# Side-chain changes in a nanobody directed at an NTF2 fold protein

The nanobody (VHH) described here covers a patch of β-strands and adjoining loops on its target, an NTF2 fold immunity protein domain-containing protein from Oscillibacter. The surface mixes hydrophobic side chains with polar and charged ones. All complexes are computed models, and all binding outcomes are predictions drawn from them rather than measurements.

Target sequence: MKDGELVEFVLAFAEEVNALQRRYAPLLASERVRGRSAAFLEAYRAEAGLIYARYLTKRERTYYAPISDPPTYAAMDEMTLSTVERVKNRAVVEILTSEGRLDYRFKLVCEGGAWRINSYQQRLHTEFYIRRWVYGDF

Starting nanobody: QVQLVESGGGLVQAGGSLRLSCAASGSISNAYALGWYRQAPGKQRELVAAIYDGDTIEYADSVKGRFTLSRDNAKNTVYLQMNSLKPEDTAVYYCNVFLGNLYWGQGTQVTVSS

This is the structural model for those sequences.
Amino acid sequence: MKDGELVEFVLAFAEEVNALQRRYAPLLASERVRGRSAAFLEAYRAEAGLIYARYLTKRERTYYAPISDPPTYAAMDEMTLSTVERVKNRAVVEILTSEGRLDYRFKLVCEGGAWRINSYQQRLHTEFYIRRWVYGDF
Amino acid sequence: QVQLVESGGGLVQAGGSLRLSCAASGSISNAYALGWYRQAPGKQRELVAAIYDGDTIEYADSVKGRFTLSRDNAKNTVYLQMNSLKPEDTAVYYCNVFLGNLYWGQGTQVTVSS
Repeated sequence: MKDGELVEFVLAFAEEVNALQRRYAPLLASERVRGRSAAFLEAYRAEAGLIYARYLTKRERTYYAPISDPPTYAAMDEMTLSTVERVKNRAVVEILTSEGRLDYRFKLVCEGGAWRINSYQQRLHTEFYIRRWVYGDF
Repeated sequence: QVQLVESGGGLVQAGGSLRLSCAASGSISNAYALGWYRQAPGKQRELVAAIYDGDTIEYADSVKGRFTLSRDNAKNTVYLQMNSLKPEDTAVYYCNVFLGNLYWGQGTQVTVSS
């Protein structure tokens, strides 16, 4: 997989998560009022799990990202630069955005000939100060 | 999920003061960053003031000495005290909070007349 394809893989993952959350988030409040939030969240987690199975490593995870508005990776719409650093079976895809948005750093591993996302970090982008990276949750 | 609601905007004469409030629907005590941005028509959104990593506060050069950022964790609220307002401060002001995800308010209009 070429470096540009690794970037496209990360962006595709982010868009699938964002699109899922855009479908579910507007309905959450009404489902809570109607007493149906448990089944609603279970449906969300099932769809999220299918996305995660296609993109993430098989490492056991006990928590999936909750429904979010704005979507978890909404800042990807304001990407200004992407970089790839690859060493053997590991790669880091870094996505820079614009002032006041989040930057992302996705850590990928090649397992059995297939690249998968293992973890990511995020930080608040600002031109004035270097901010520390913090891990995001899947 | 955190919801943010800004208030305190309005019309004010140059040299006047306003205090903006940003009320959060949940705790902001563990936020990695929180603060205010502004956007004038046809311009890019720009930083006004932010608190990072607890107590580090940064201001845009254009507002230093005139604006004061503060927080009240017990009320889950961020404040922006704006003094000595100028027409170039006219914009929609947005608060944001970085707390696992990045949350934005809907904005409040500040208009400064000459």

Residues are numbered sequentially along each chain, without an antibody numbering scheme. At the start, the binder's CDR3 lies on the target strands bearing Arg101, Leu102 and Gln122 to Leu124, and reaches the target loop at Ser68 to Pro70. CDR1, CDR2 and part of the framework meet target residues between Phe128 and Val134. Each round alters the best design so far, called the reference, and is compared with it.

## 1. Asn101Val

Binder Asn101, in CDR3, hydrogen bonds to target Ser68 and the backbone of target Pro70. Changing it to valine is predicted to weaken binding, and the starting design remains the reference. The variant cannot be placed reliably on the target, so its contacts are unknown. Valine has no polar side-chain atoms, and the loss of these hydrogen bonds is a likely cause.

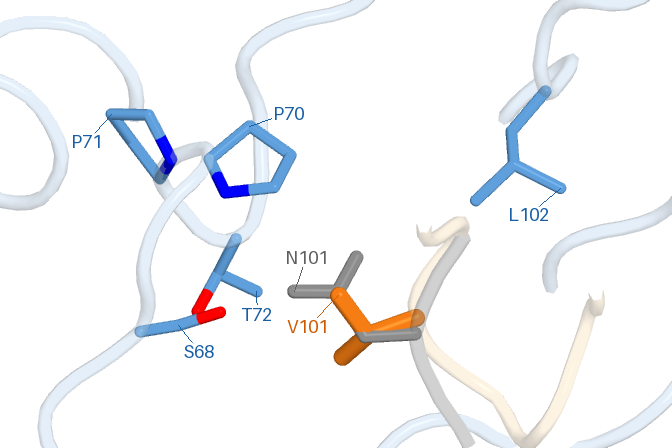
Asn101Val overlaid on the reference pose near target Ser68 and Pro70, with the old side chain gray, the new one orange and target residues blue. Each close-up shows one of several predicted models, with close polar atoms joined by dashes; the text follows the consensus of the predictions, so the two can differ.

## 2. Leu102Ala

The binder's Leu102, also in CDR3, rests against the target's Arg101, Leu102 and Leu124. The alanine variant is expected to be a weaker binder and is set aside. Its position on the target is uncertain, but a methyl group probably cannot cover the nonpolar strand surface that leucine reaches.

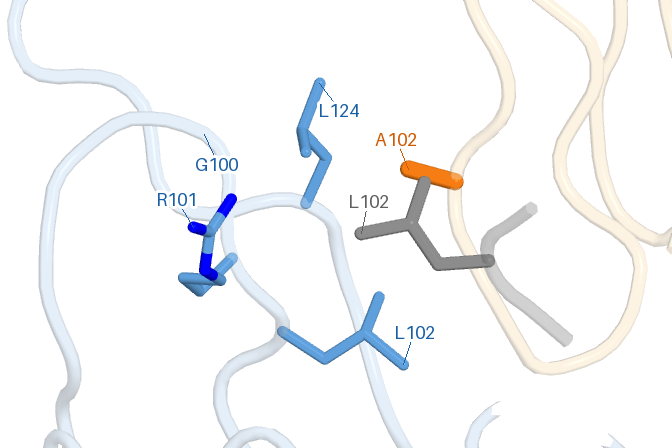
Binder Leu102Ala beside target Arg101, Leu102 and Leu124.

## 3. Phe98His

Histidine replaces binder Phe98, a CDR3 residue whose ring contacts target Leu102, Gln122, Arg123 and Val134. This change is predicted to impair binding and is not kept. No dependable arrangement of the complex emerges. Histidine is still aromatic, but its smaller, more polar ring may be a poor partner for leucine and valine.

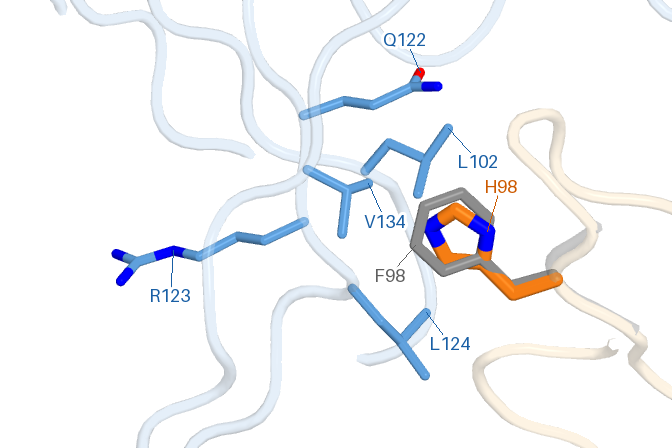
Phe98His overlaid on the reference pose among target Leu102, Gln122, Arg123 and Val134.

## 4. Tyr32Leu

In CDR1, binder Tyr32 leans on target Val134. Leucine here is expected to hurt, so tyrosine stays. The model leaves the variant's placement unresolved. Since leucine is hydrophobic too, the reach or flat shape of the ring may be what matters.

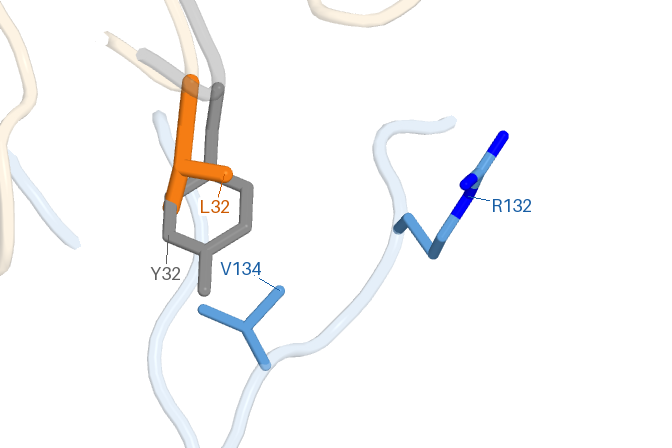
Tyr32Leu near target Arg132 and Val134.

## 5. Tyr103His

Binder Tyr103, in CDR3, only grazes target Ser68, Asp69 and Pro70. A change to histidine is predicted to be harmful and is dropped. The variant has no well-defined position on the target, and such light original contacts do not explain why. One possibility is that the larger, less polar ring supports the shape of CDR3.

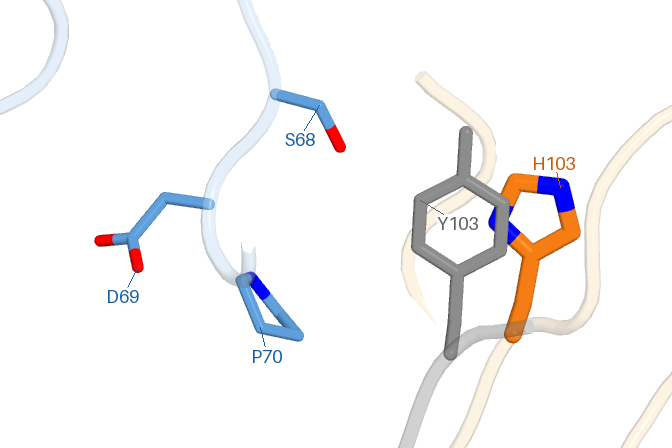
Tyr103His alongside target Ser68, Asp69 and Pro70.

## 6. Asn101Ser

Serine takes the place of binder Asn101, the hydrogen-bonding partner of target Ser68 and Pro70. The prediction is for weaker binding, and the reference is unchanged. No trustworthy complex is obtained. Serine can form hydrogen bonds, but its short side chain probably cannot span the same partners as the asparagine amide.

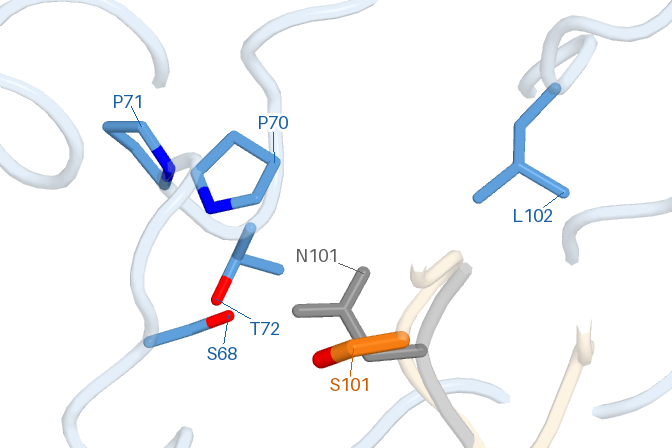
Asn101Ser facing the target loop from Ser68 to Thr72.

## 7. Asn101Leu

This round exchanges binder Asn101, with its polar links to the target's Ser68 loop, for the similarly sized leucine. The change is predicted to impair binding and is discarded. Again the binder's placement is uncertain. Matching the bulk of asparagine without its amide appears to be insufficient.

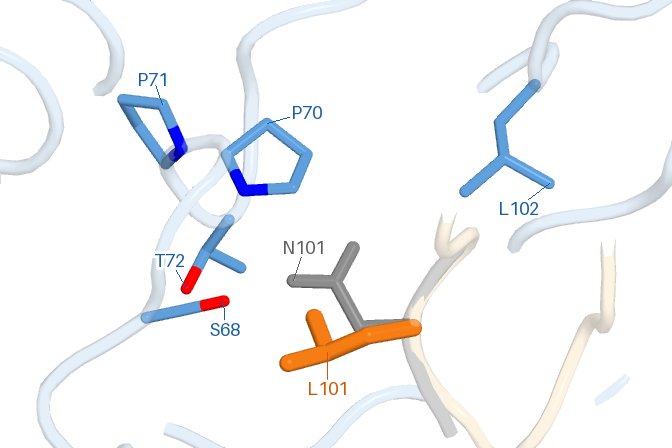
Asn101Leu overlaid on the reference pose near target Ser68, Pro70 and Thr72.

## 8. Phe98Ser

Binder Phe98, seated between the target strands and Val134, becomes serine. This variant is expected to be a weaker binder, and phenylalanine is retained. The model offers no reliable new contacts. Replacing the ring with a small polar group would probably leave a gap in the interface.

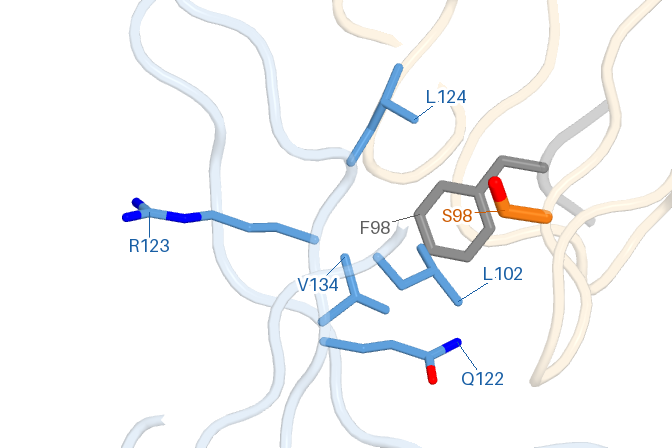
Phe98Ser with target Leu102, Gln122, Arg123, Leu124 and Val134.

## 9. Tyr32Gln and Phe98Thr

Both binder rings that touch target Val134 are changed together, Tyr32 to glutamine and Phe98 to threonine. The pair is predicted to weaken binding, and neither change is kept. The complex is poorly defined. Loss of aromatic packing is a plausible cause, although the effect cannot be divided between the two positions.

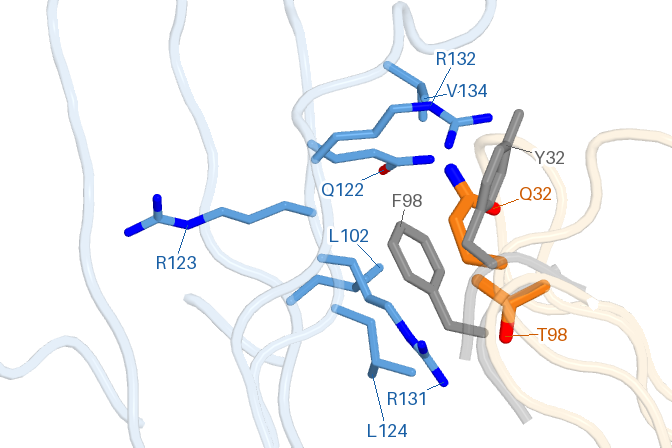
Tyr32Gln and Phe98Thr near target Leu102, Gln122, Arg132 and Val134.

## 10. Leu102Asn

Asparagine replaces binder Leu102 over target Arg101, Leu102 and Leu124. It is expected to hurt and is not adopted. The variant finds no clear seat on the target. Asparagine is close to leucine in size, so this result and the alanine one together suggest a need for both bulk and hydrophobicity.

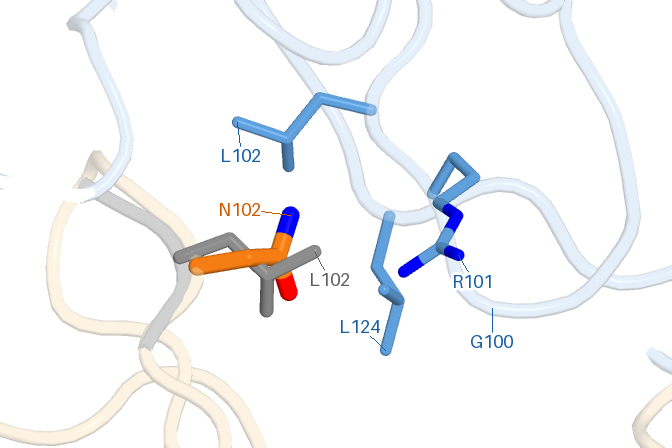
Binder Leu102Asn overlaid on the reference pose beside target Arg101, Leu102 and Leu124.

## 11. Gly100Tyr

Binder Gly100, in CDR3, hydrogen bonds through its backbone to target Gln122. Tyrosine here is predicted to be harmless, with no clear gain, so the starting design remains the reference. The backbone bond persists. Elsewhere, binder Tyr37 gains a hydrogen bond to target Glu99, while binder Trp104 loses contact with target Arg101. The position seems to have room for a large side chain, probably because its interaction uses the main chain.

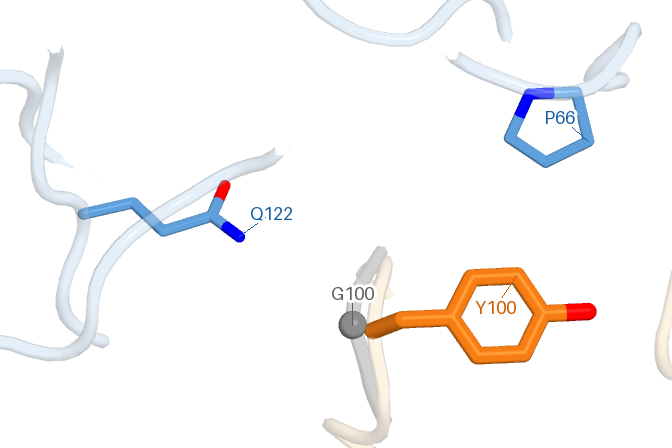
Binder Gly100Tyr near target Pro66 and Gln122.

## 12. Phe98Glu

Glutamate is substituted for binder Phe98, whose target neighbours include Leu102, Arg123 and Val134. The change is predicted to be harmful and goes no further. Without a dependable model of the complex, there is no evidence of pairing with the arginine. Burying a charge against nonpolar side chains is likely to be costly.

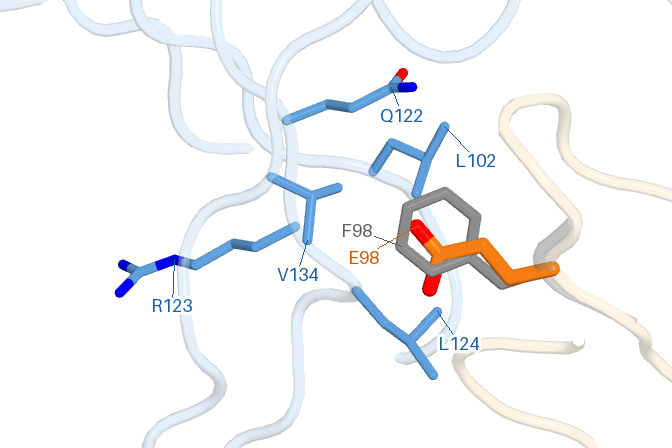
Phe98Glu overlaid on the reference pose near target Leu102, Arg123 and Val134.

## 13. Asn101Tyr

Binder Asn101, bonded to target Ser68 and the Pro70 backbone, is changed to tyrosine. A weaker binder is expected, and asparagine stays. The variant's orientation is unresolved, though its hydroxyl would presumably lie too far out to reproduce the bonds. Together with valine, serine and leucine, this suggests that the loop needs an amide's particular reach and geometry.

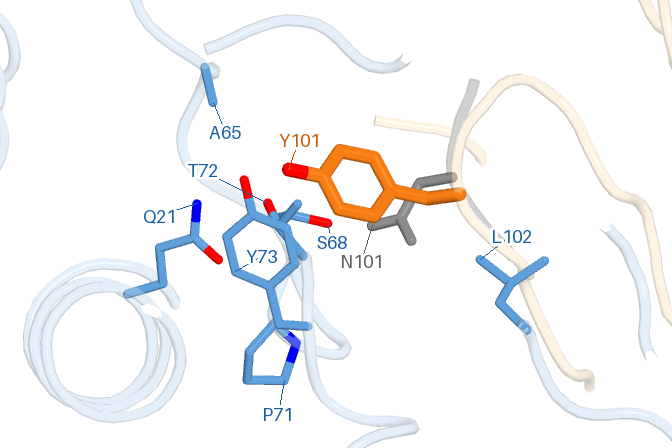
Asn101Tyr among target Gln21, Ala65, Ser68 and Tyr73.

## 14. Tyr32Thr and Phe98Leu

Threonine replaces binder Tyr32 at target Val134, and leucine replaces binder Phe98 against the same valine and the target strands. The combination is predicted to impair binding and is not carried forward. No reliable placement results. Keeping position 98 hydrophobic is not enough in this pair, but the change at position 32 could account for that alone.

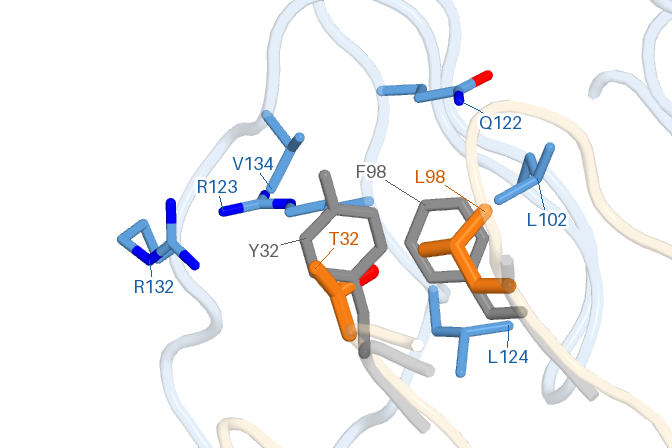
Tyr32Thr and Phe98Leu near target Leu102, Leu124, Arg132 and Val134.

## 15. Ala50Leu

Binder Ala50, in CDR2, makes no consistent contact with the target. Changing it to leucine is predicted to strengthen binding greatly, and this variant becomes the reference. Leu50 lies against target Leu124, Thr126 and Phe128, probably filling a largely hydrophobic space that alanine leaves open.

Other contacts shift as well. Binder Tyr37 gains a hydrogen bond to target Glu99, and binder Leu47 and Tyr52 newly touch target Glu127 and Phe128, respectively. Binder Gln1, Tyr52 and Trp104 lose their respective packing against target Asp69, Arg131 and Arg101.

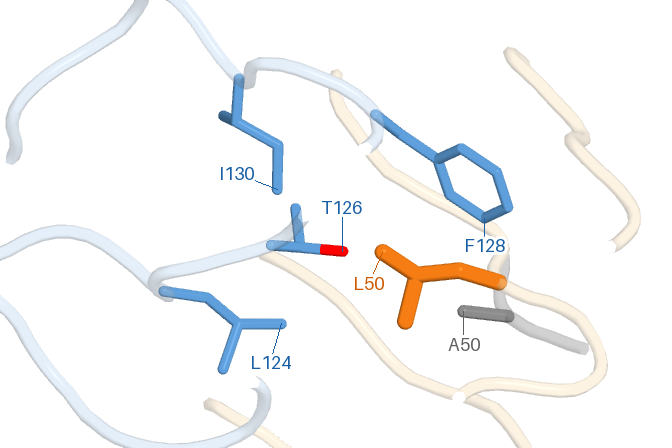
Ala50Leu with target Leu124, Thr126, Phe128 and Ile130.

## 16. Gly100Asn

In the reference carrying Leu50, binder Gly100 still makes its backbone hydrogen bond to target Gln122. Asparagine here is predicted to improve binding and joins the reference. That bond is preserved, and binder Asn101 recovers the hydrogen bond to the target Pro70 backbone seen in the starting design.

The new side chain has no evident contact of its own, so it may act by favoring a suitable CDR3 conformation. Tyrosine gave no gain in round 11, albeit without Leu50, so simply replacing glycine may not suffice.

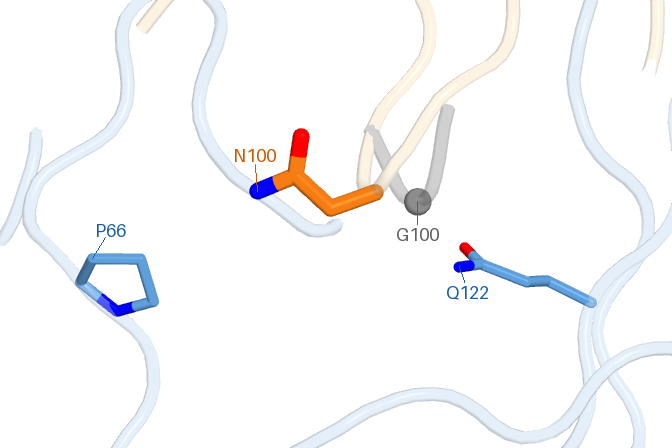
Binder Gly100Asn near target Pro66 and Gln122.

## 17. Glu58Lys and Tyr103Phe

Binder Glu58, in CDR2, rests on target Phe128 in the reference, while binder Tyr103 brushes target Ser68 to Pro70. They become lysine and phenylalanine, respectively. Together the changes are expected to help, and both are kept.

Lys58 still lies against Phe128, and Phe103 touches the loop just as lightly, so the contacts do not explain the gain. The charge reversal might suit the local electrostatics, and phenylalanine preserves the six-membered ring that histidine lacked. Neither change is tested alone, so neither can be credited.

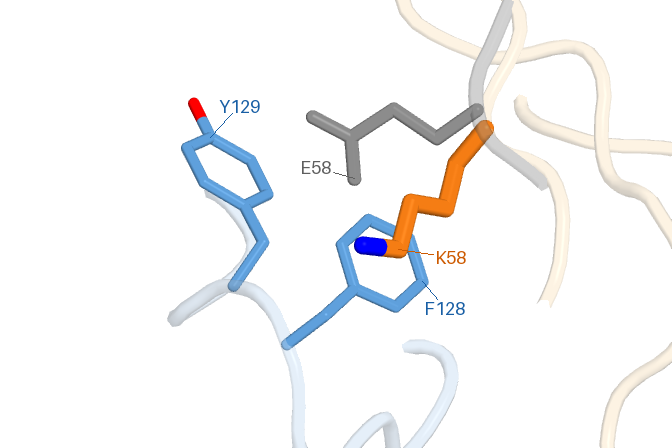
Glu58Lys beside target Phe128 and Tyr129.

## The resulting design

The best design carries Ala50Leu, Glu58Lys, Gly100Asn and Tyr103Phe. It is expected to be a much stronger binder than the starting nanobody, and its interface is modelled with confidence.

Final sequence: QVQLVESGGGLVQAGGSLRLSCAASGSISNAYALGWYRQAPGKQRELVALIYDGDTIKYADSVKGRFTLSRDNAKNTVYLQMNSLKPEDTAVYYCNVFLNNLFWGQGTQVTVSS

In this model, binder Leu50 packs chiefly against target Leu124, while binder Leu47 and Lys58 contact target Phe128. Binder Asp53 forms a salt bridge with target Arg131. Framework Arg45 forms another with target Glu78, although it remains close to the like-charged target Arg101.

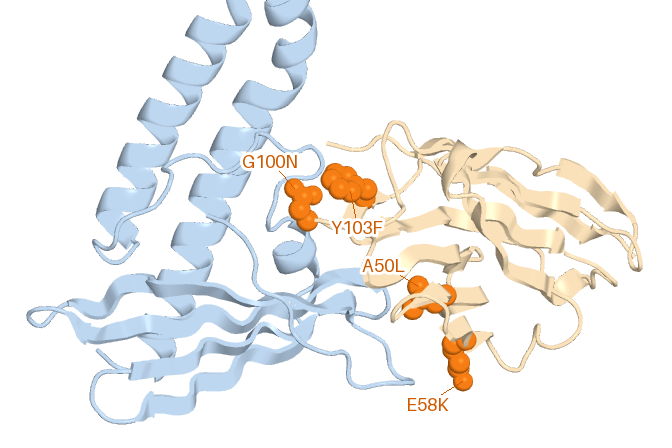
The whole final complex, with the target pale blue, the binder pale orange and the side chains that differ from the start as orange spheres.

## What the target wants from a binder

The predictions favor hydrophobic coverage of target Leu102, Leu124, Phe128 and Val134. On the binder, this means phenylalanine at 98, leucine at 102, tyrosine at 32 and leucine rather than alanine at 50, the change with the largest predicted benefit.

For the polar contacts, the models favor asparagine at binder position 101, facing target Ser68 and Pro70, and a backbone hydrogen bond from position 100 to target Gln122. Position 100 tolerates tyrosine, but the predicted gain comes with asparagine. Lysine at 58 and phenylalanine at 103 are supported only as a pair.

The predictions argue against smaller, polar or charged replacements at binder positions 98 and 102, and against removing the ring at 32. They also disfavor shorter, bulkier or nonpolar substitutes for Asn101, and histidine at 103 despite that position's light contact with the target.